User: The starting design is a 90-residue minibinder against kinesin light chain from Rotaria sordida, possibly a single domain of that protein.

Target: MGEYSKALSSYERSLEIRKIALPPNHPDFAQSYNIIGVVYSHMGEYSKALSSYERSLEIRKIALPPNHPDLAGSYNNIAAVYNNMGEYSKAVSSLETSLEVLKKSLPPMHPHLALVKRNIENIKKSLKLGDINGQTWIA

Starting binder: SKHEKEARELGKKLVKALYKLMEAHIEYLDALEAYKKAKADGNDKELYEKTKAEYEKAKEEERIAQEEFGEANFLFNNKKMQVDADKDAQ

A model of the two together, with the target as the first chain:
Amino acid sequence: MGEYSKALSSYERSLEIRKIALPPNHPDFAQSYNIIGVVYSHMGEYSKALSSYERSLEIRKIALPPNHPDLAGSYNNIAAVYNNMGEYSKAVSSLETSLEVLKKSLPPMHPHLALVKRNIENIKKSLKLGDINGQTWIA
Amino acid sequence: SKHEKEARELGKKLVKALYKLMEAHIEYLDALEAYKKAKADGNDKELYEKTKAEYEKAKEEERIAQEEFGEANFLFNNKKMQVDADKDAQ
Repeated sequence: MGEYSKALSSYERSLEIRKIALPPNHPDFAQSYNIIGVVYSHMGEYSKALSSYERSLEIRKIALPPNHPDLAGSYNNIAAVYNNMGEYSKAVSSLETSLEVLKKSLPPMHPHLALVKRNIENIKKSLKLGDINGQTWIA
Repeated sequence: SKHEKEARELGKKLVKALYKLMEAHIEYLDALEAYKKAKADGNDKELYEKTKAEYEKAKEEERIAQEEFGEANFLFNNKKMQVDADKDAQ
């Protein structure tokens, strides 16, 4: 936890320097917000992580072609946050978007494709188990 | 569990990659500022060439660090999601 707090402070200072040097939609700002989002996610600050990731994604959508692997990374990060929040339907949706981007840029046997496909299946199982447990048909 | 141990090991790798990226990022920004200053001054060719070389080196090192961090983060997130799904299945 202390390491994440130091990392966040250091990176926020770096971001201020970049604002002087670069246009507002520069991909480096997207990466800065992405890193901030990763730090917040590891601190358990999921709302702040999601906010940072969405800001990063907004910039990347403008700055990058639609098959760029950084877009897939953004969706994977958002999915991880939704999964940590128990928002499994949203996690699956984000992972499916990440998978579609990866399919456009990676060979079919790439290990990242297999990992994402496996997690989509696994989280869908969690949704199904949650539905069974959440639906009351117990006497 | 095996997956929980693997997730913790990936998390340690992620933290190391994050610190390497943070260091490379700061060095890149410092090198960029020095290069821009030397270029704008235009009065010292040796300083210009030195700062340009340091900028190009720092830029490449940051790119590599970003790739390593991205891979570590991707693997950790996906292993963590697997662990969470396994716990829900209990």

How does it sit on the target?

Reply: The structures and binding effects described here are computed predictions, with no measurement behind them. The binder lays two helices across a largely helical surface. Its first helix meets target residues including Y4, Y11, R18 and I35. Its second runs past target Q31 and V38 to an asparagine-rich patch around N77, N83 and N119, ending near target Y88 and S126. This design is the first incumbent, and each mutant is built on and compared with the incumbent of the moment.

User: What does N73L do in the binder's second helix?

Reply: Binder N73 hydrogen-bonds to target N77. The substitution is predicted to be tolerated, and the incumbent stays. Leucine cannot make that bond and only grazes N77, while binder F76 loses contact with target H42. Neither interaction appears essential.

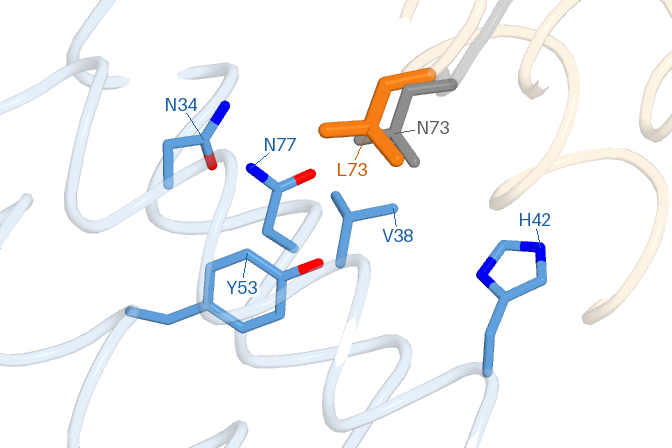
Binder N73L, with the old side chain gray, the new one orange, and target residues including V38, H42 and N77 blue. Throughout, dashed lines are the polar contacts of just the one model drawn; the text follows the consensus of the predictions, so the two can differ.

User: What about Y19E together with D84V?

Reply: Binder Y19, in the first helix, rests against target E3 and bonds to its backbone, while D84, in the second, hydrogen-bonds to target N83. The modelled interaction is about as strong as before, so neither substitution is kept. E19 sits near the like charge of target E3, and V84 only brushes target N83 and Y88. The original bonds seem dispensable.

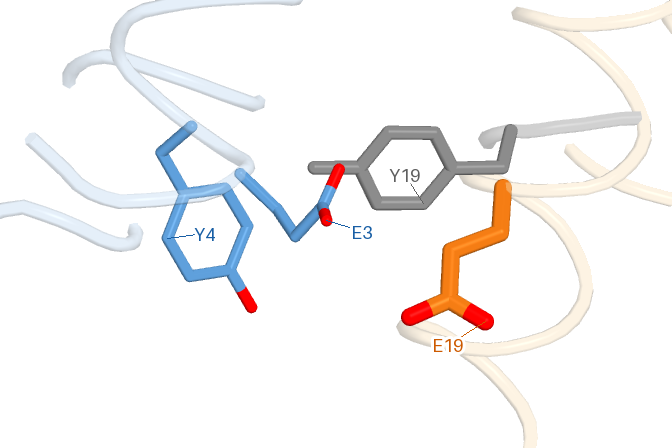
Binder Y19E beside target E3 and Y4.

User: How does M81W fare?

Reply: Binder M81, in the second helix, lies among target N83, N119 and I123. Tryptophan is predicted to be damaging, and methionine stays. The new ring keeps target N119 but trades the other partners for A80 and L95. A flexible chain probably fits this space more easily than a broad, rigid ring.

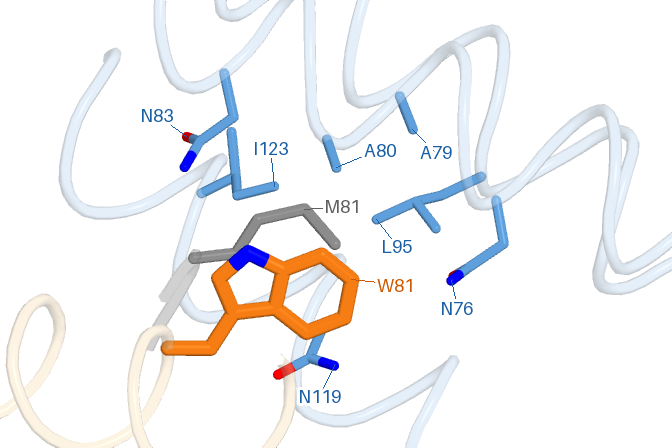
Binder M81W among target A80, N83, L95, N119 and I123.

User: And L18F with F74Q?

Reply: Binder L18, in the first helix, touches target Y4, and F74, in the second, nestles against target N76, H112, L115 and V116. The modelled interaction gets weaker, and the pair is dropped. F18 reaches target Y4, A7 and V39, while Q74 exchanges the ring's packing for a hydrogen bond to target N77. Binder Q66 also loses its bond to target Q31. Crowding at position 18 or a poorly suited amide at 74 could be responsible, but this mutant cannot separate them.

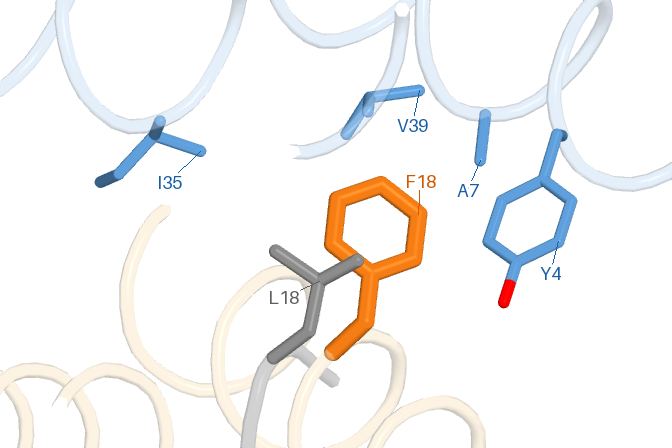
Binder L18F near target Y4, A7, I35 and V39.

User: What happens with D84T?

Reply: This replaces the aspartate that bonds to target N83. Predicted binding is essentially unchanged, as is the incumbent. Threonine leans on target Y88 instead, so a little packing may stand in for an optional polar contact.

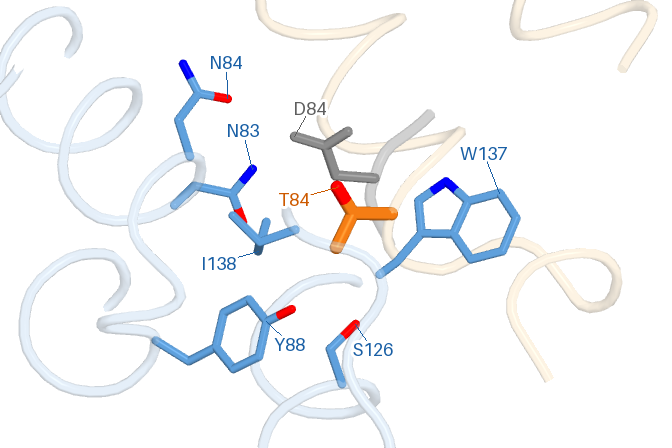
Binder D84T with target N83, N84 and Y88.

User: What about L18M?

Reply: The leucine's partner is target Y4. Methionine is predicted to be tolerated but is not carried forward. It touches target Y4 and V39, and farther along the helix binder I26 meets target S14 and binder E33 meets target A21. These added contacts bring no evident benefit.

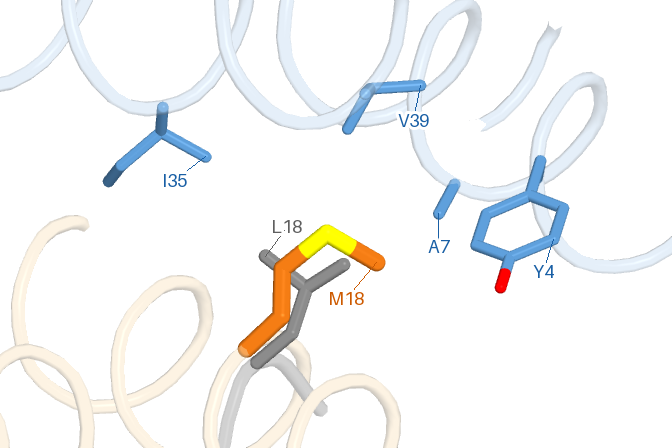
Binder L18M alongside target Y4, A7, I35 and V39.

User: How do F69W and A85T behave together?

Reply: Both lie in the second helix, where F69 contacts target V38 and A85 contacts target N122. The combination is predicted to be damaging and is set aside. W69 still touches V38, T85 has no lasting partner, and binder M81 slips off target I123. Both new side chains are larger and may disturb the helix's seating, though neither can be singled out.

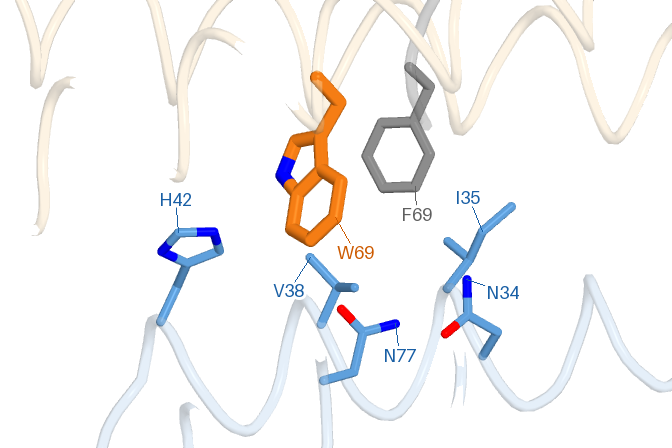
Binder F69W near target I35, V38 and H42.

User: What does the binder's N77D do?

Reply: Binder N77 sits in the second helix against target A80. The modelled interaction holds level, leaving the incumbent in place. Aspartate, similar in shape, keeps that contact. Binder Q82 gains a backbone hydrogen bond with target N119, while contacts with target Q31, L115 and I123 lapse, apparently with little net effect.

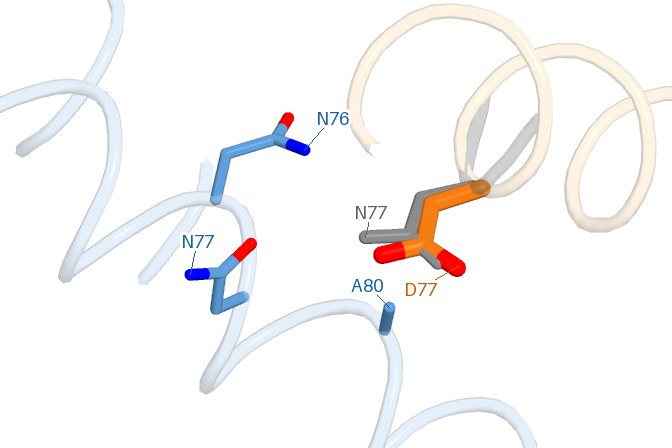
Binder N77D beside target N76, N77 and A80.

User: And L18P?

Reply: Again the leucine against target Y4 is replaced. With proline the modelled interaction gets weaker, so it is not kept. P18 touches target Y4 and V39, just as the tolerated methionine does, which suggests a backbone problem. Proline lacks the amide hydrogen that a helix uses for its internal bonding and may distort this stretch.

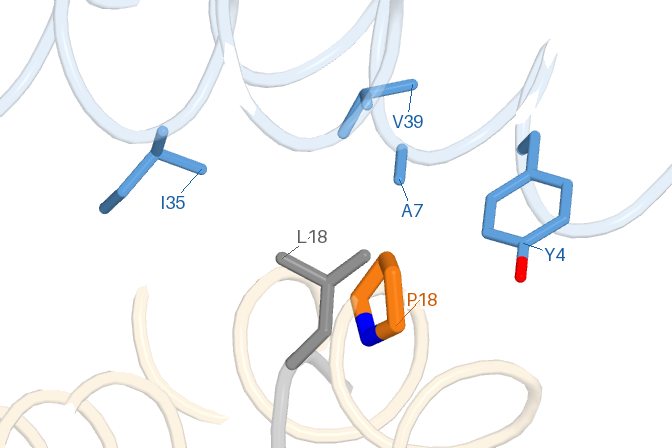
Binder L18P facing target Y4, A7, I35 and V39.

User: What about N43D?

Reply: Binder N43 lies in a loop and has no persistent contact with the target. The substitution is predicted to be tolerated, without displacing the incumbent. Aspartate finds no partner either, so its charge is probably too remote to matter.

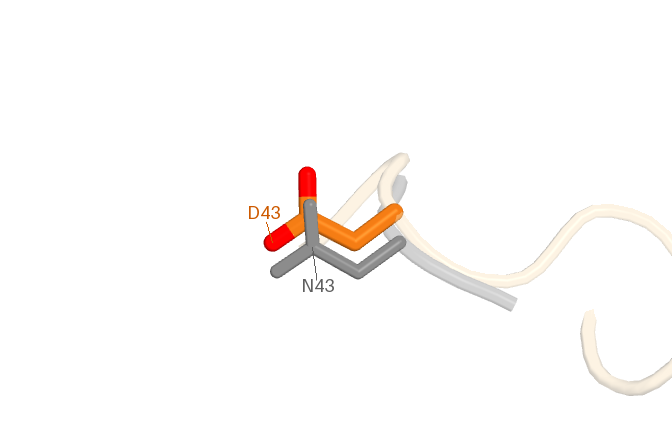
Binder N43D, with the old binder overlaid on the new pose and no target residue near enough to draw.

User: How does Y19L compare?

Reply: The tyrosine lies against target E3 and hydrogen-bonds to its backbone. Predicted binding stays about the same, and Y19 remains. Leucine gives up E3 and only skims target A7, another sign that this position contributes little.

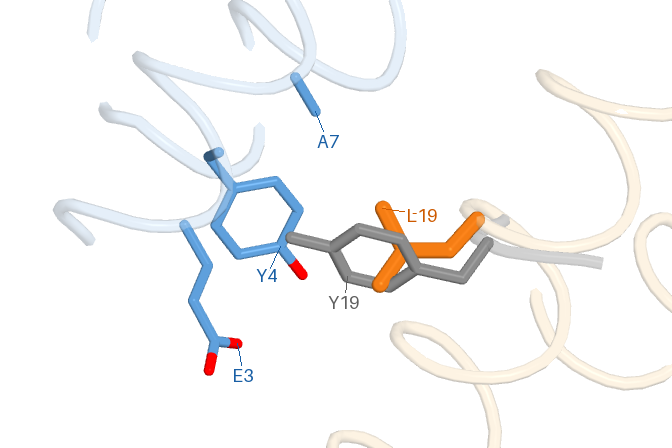
Binder Y19L with target E3, Y4 and A7.

User: What does D88R do?

Reply: Binder D88, near the end of the second helix, hydrogen-bonds to target Y88 and touches target S126. Arginine is predicted to be advantageous, and this mutant becomes the incumbent. R88 lies against both residues and hydrogen-bonds to target N83, Y88 and S126. Its reach and hydrogen-bond donors may suit this polar patch. Shifts elsewhere could also matter, since binder Q82 gains a backbone bond with target N119 while packing against target L115 and I123 is lost.

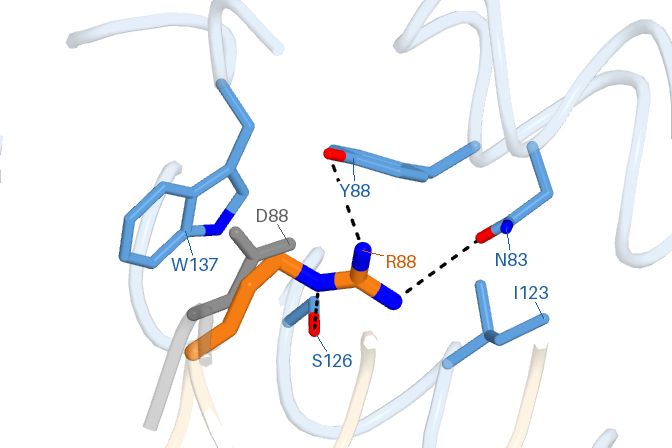
Binder D88R among target N83, Y88 and S126.

User: What if H25G is combined with R88D?

Reply: Binder H25, in the first helix, now touches target Y11 and bonds to target S14, while R88 holds the polar patch just described. The modelled interaction hardly changes, and the incumbent keeps H25 and R88. G25 grazes target R18, D88 bonds only to target Y88, and binder Y28 gains contact with target R18. The contacts do not explain why undoing the arginine costs nothing here, and its benefit may depend on the surrounding sequence.

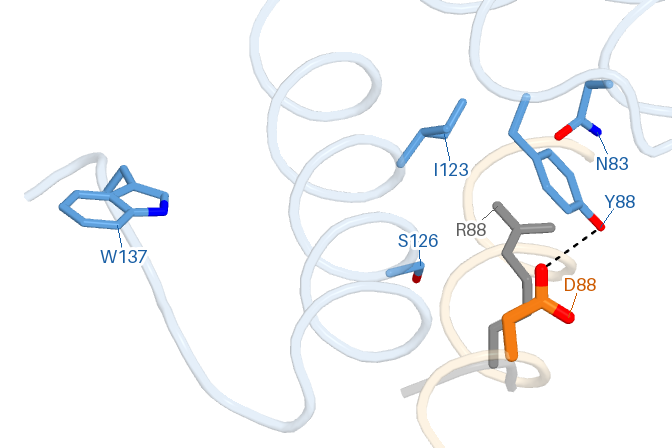
Binder R88D near target N83, Y88 and S126.

User: What about L18T with L21A?

Reply: In the first helix, L18 contacts target Y4, and L21 contacts target Y11 and I35. The modelled interaction gets stronger, making this the incumbent, with R88 retained. T18 only brushes target Y4, I35, V38 and V39, and A21 scarcely reaches I35. However, binder Y19 shifts from target E3 to A7, binder M22 meets target I35, and binder H25 bonds to the backbone of target D28. Smaller side chains may let the helix settle better, although the credit belongs to the pair.

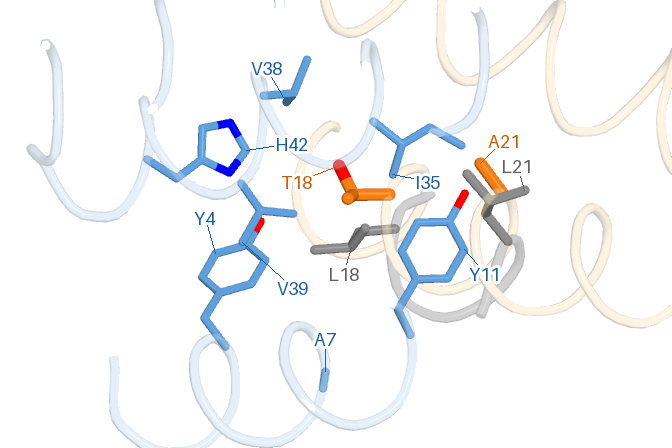
Binder L18T and L21A facing target Y4, Y11, I35, V38 and V39.

User: How does E33I fare?

Reply: Binder E33, farther along the first helix, touches target A21. This substitution is predicted to be advantageous and joins the incumbent. Isoleucine contacts target R18, A21 and L22, although binder L14 loses target H42 and binder I26 loses target R18. A branched hydrocarbon plausibly suits alanine, leucine and the nonpolar stem of arginine better than a carboxylate does.

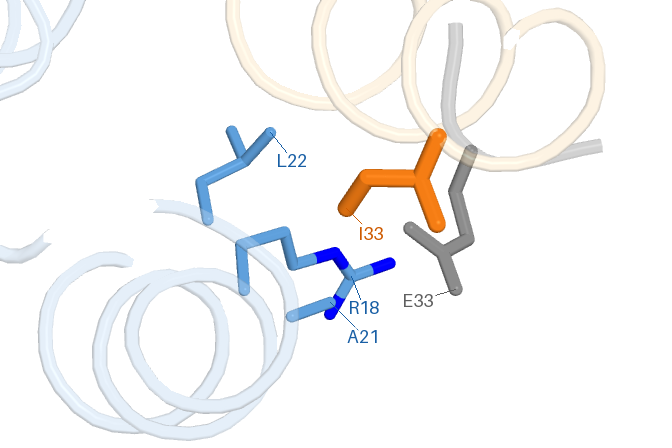
Binder E33I beside target R18, A21 and L22.

User: And H25Y?

Reply: In this incumbent, binder H25 nestles among target Y11, Q31, S32 and I35, bonding to the backbones of target D28 and S32 and to the S32 side chain. Tyrosine is predicted to be damaging, so histidine stays. Y25 touches target Y11, L15 and S32 and keeps the D28 bond, but loses the bonds to S32. The larger ring probably fits poorly where histidine's nitrogens find partners.

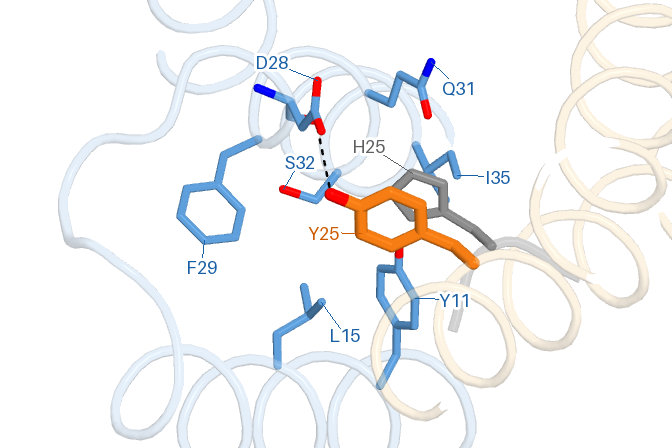
Binder H25Y among target Y11, L15, D28, Q31, S32 and I35.

User: What does I26M do?

Reply: Binder I26, in the first helix, rests on target Y11, S14 and L15. The modelled interaction is much the same, and isoleucine is retained. Methionine keeps those partners and adds target R18, while binder L29 gains target F29 and binder H25 loses target Y11. Either nonpolar chain seems able to cover this surface.

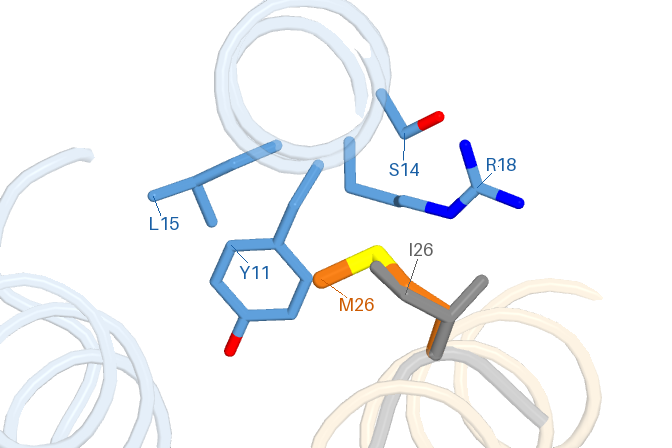
Binder I26M against target Y11, S14, L15 and R18.

User: What about E71R together with N78D?

Reply: In the second helix, E71 hydrogen-bonds to target H112, and N78 to target N119. The pair is predicted to be tolerated and is not adopted. R71 has no stable partner, whereas D78 still bonds to N119 and forms a salt bridge with target R118. Gain and loss may cancel, or both may be small.

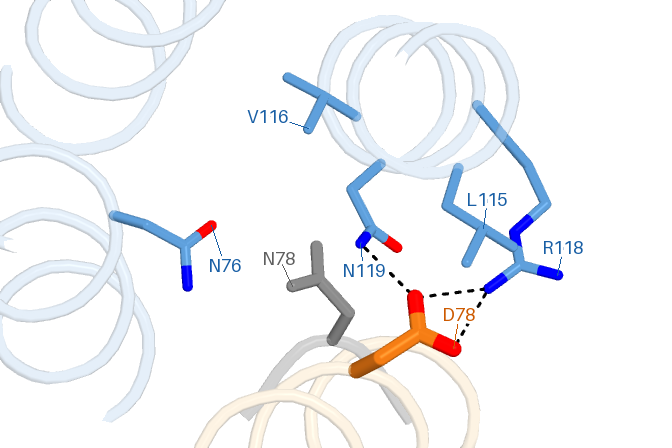
Binder N78D near target L115, R118 and N119.

User: How does F74S compare?

Reply: The binder's phenylalanine lies against target N76, H112, L115 and V116. Serine leaves predicted binding about level, and the incumbent stands. S74 makes no lasting contact, but binder F76, N78 and M81 pick up target H42, L115 and N119, respectively. Neighbours may be compensating. Loss of this ring alone is therefore a doubtful explanation for the L18F and F74Q result, though that mutant has a different background.

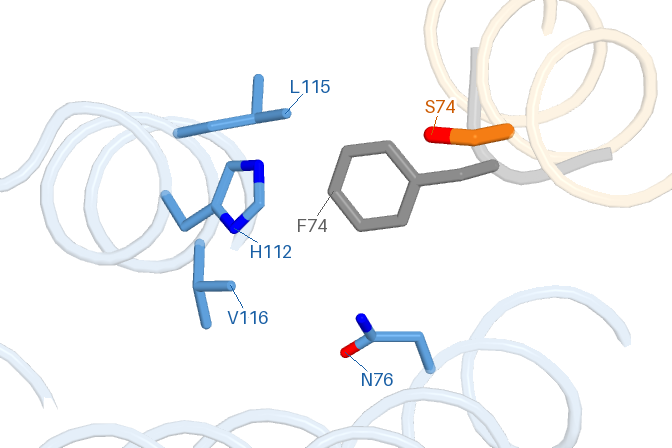
Binder F74S with target N76, H112, L115 and V116.

User: Which design comes out best, and what does this target want from a binder?

Reply: The best carries L18T, L21A, E33I and D88R. Its modelled interaction is far stronger than the starting design's, and its interface is predicted with confidence.

Final binder: SKHEKEARELGKKLVKATYKAMEAHIEYLDALIAYKKAKADGNDKELYEKTKAEYEKAKEEERIAQEEFGEANFLFNNKKMQVDADKRAQ

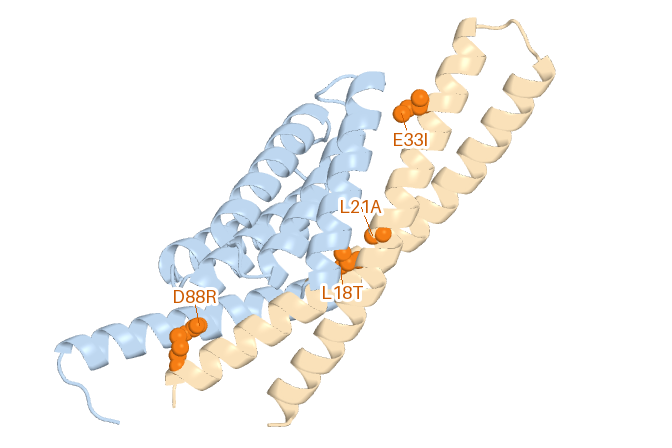
The final complex, with the target pale blue, the binder pale orange, and side chains that differ from the start as orange spheres.

On the binder's first helix, the predictions favor smaller side chains at 18 and 21 together, threonine and alanine, facing target Y4 and I35. Nonpolar residues at binder 22 and 26 cover target Y11, and isoleucine at 33 suits target R18, A21 and L22. Histidine at binder 25 fits the polar groups of target D28 and S32, though glycine is tolerated in an earlier paired mutant.

On the second helix, they favor flexible methionine at 81, near target A80, N83 and L95, and arginine at 88, reaching target Y88 and S126, with a benefit that may depend on context. Binder F69 covers target I35 and V38. Binder positions 19, 73, 77 and 84 appear permissive, and 74 accepts serine despite the phenylalanine's extensive packing.

The predictions argue against proline at binder 18, tyrosine at 25 and tryptophan at 81, and against the pairs L18F with F74Q and F69W with A85T. Every mutant that introduces a larger aromatic side chain is predicted to bind more weakly, so on this surface they favor a close fit over added bulk.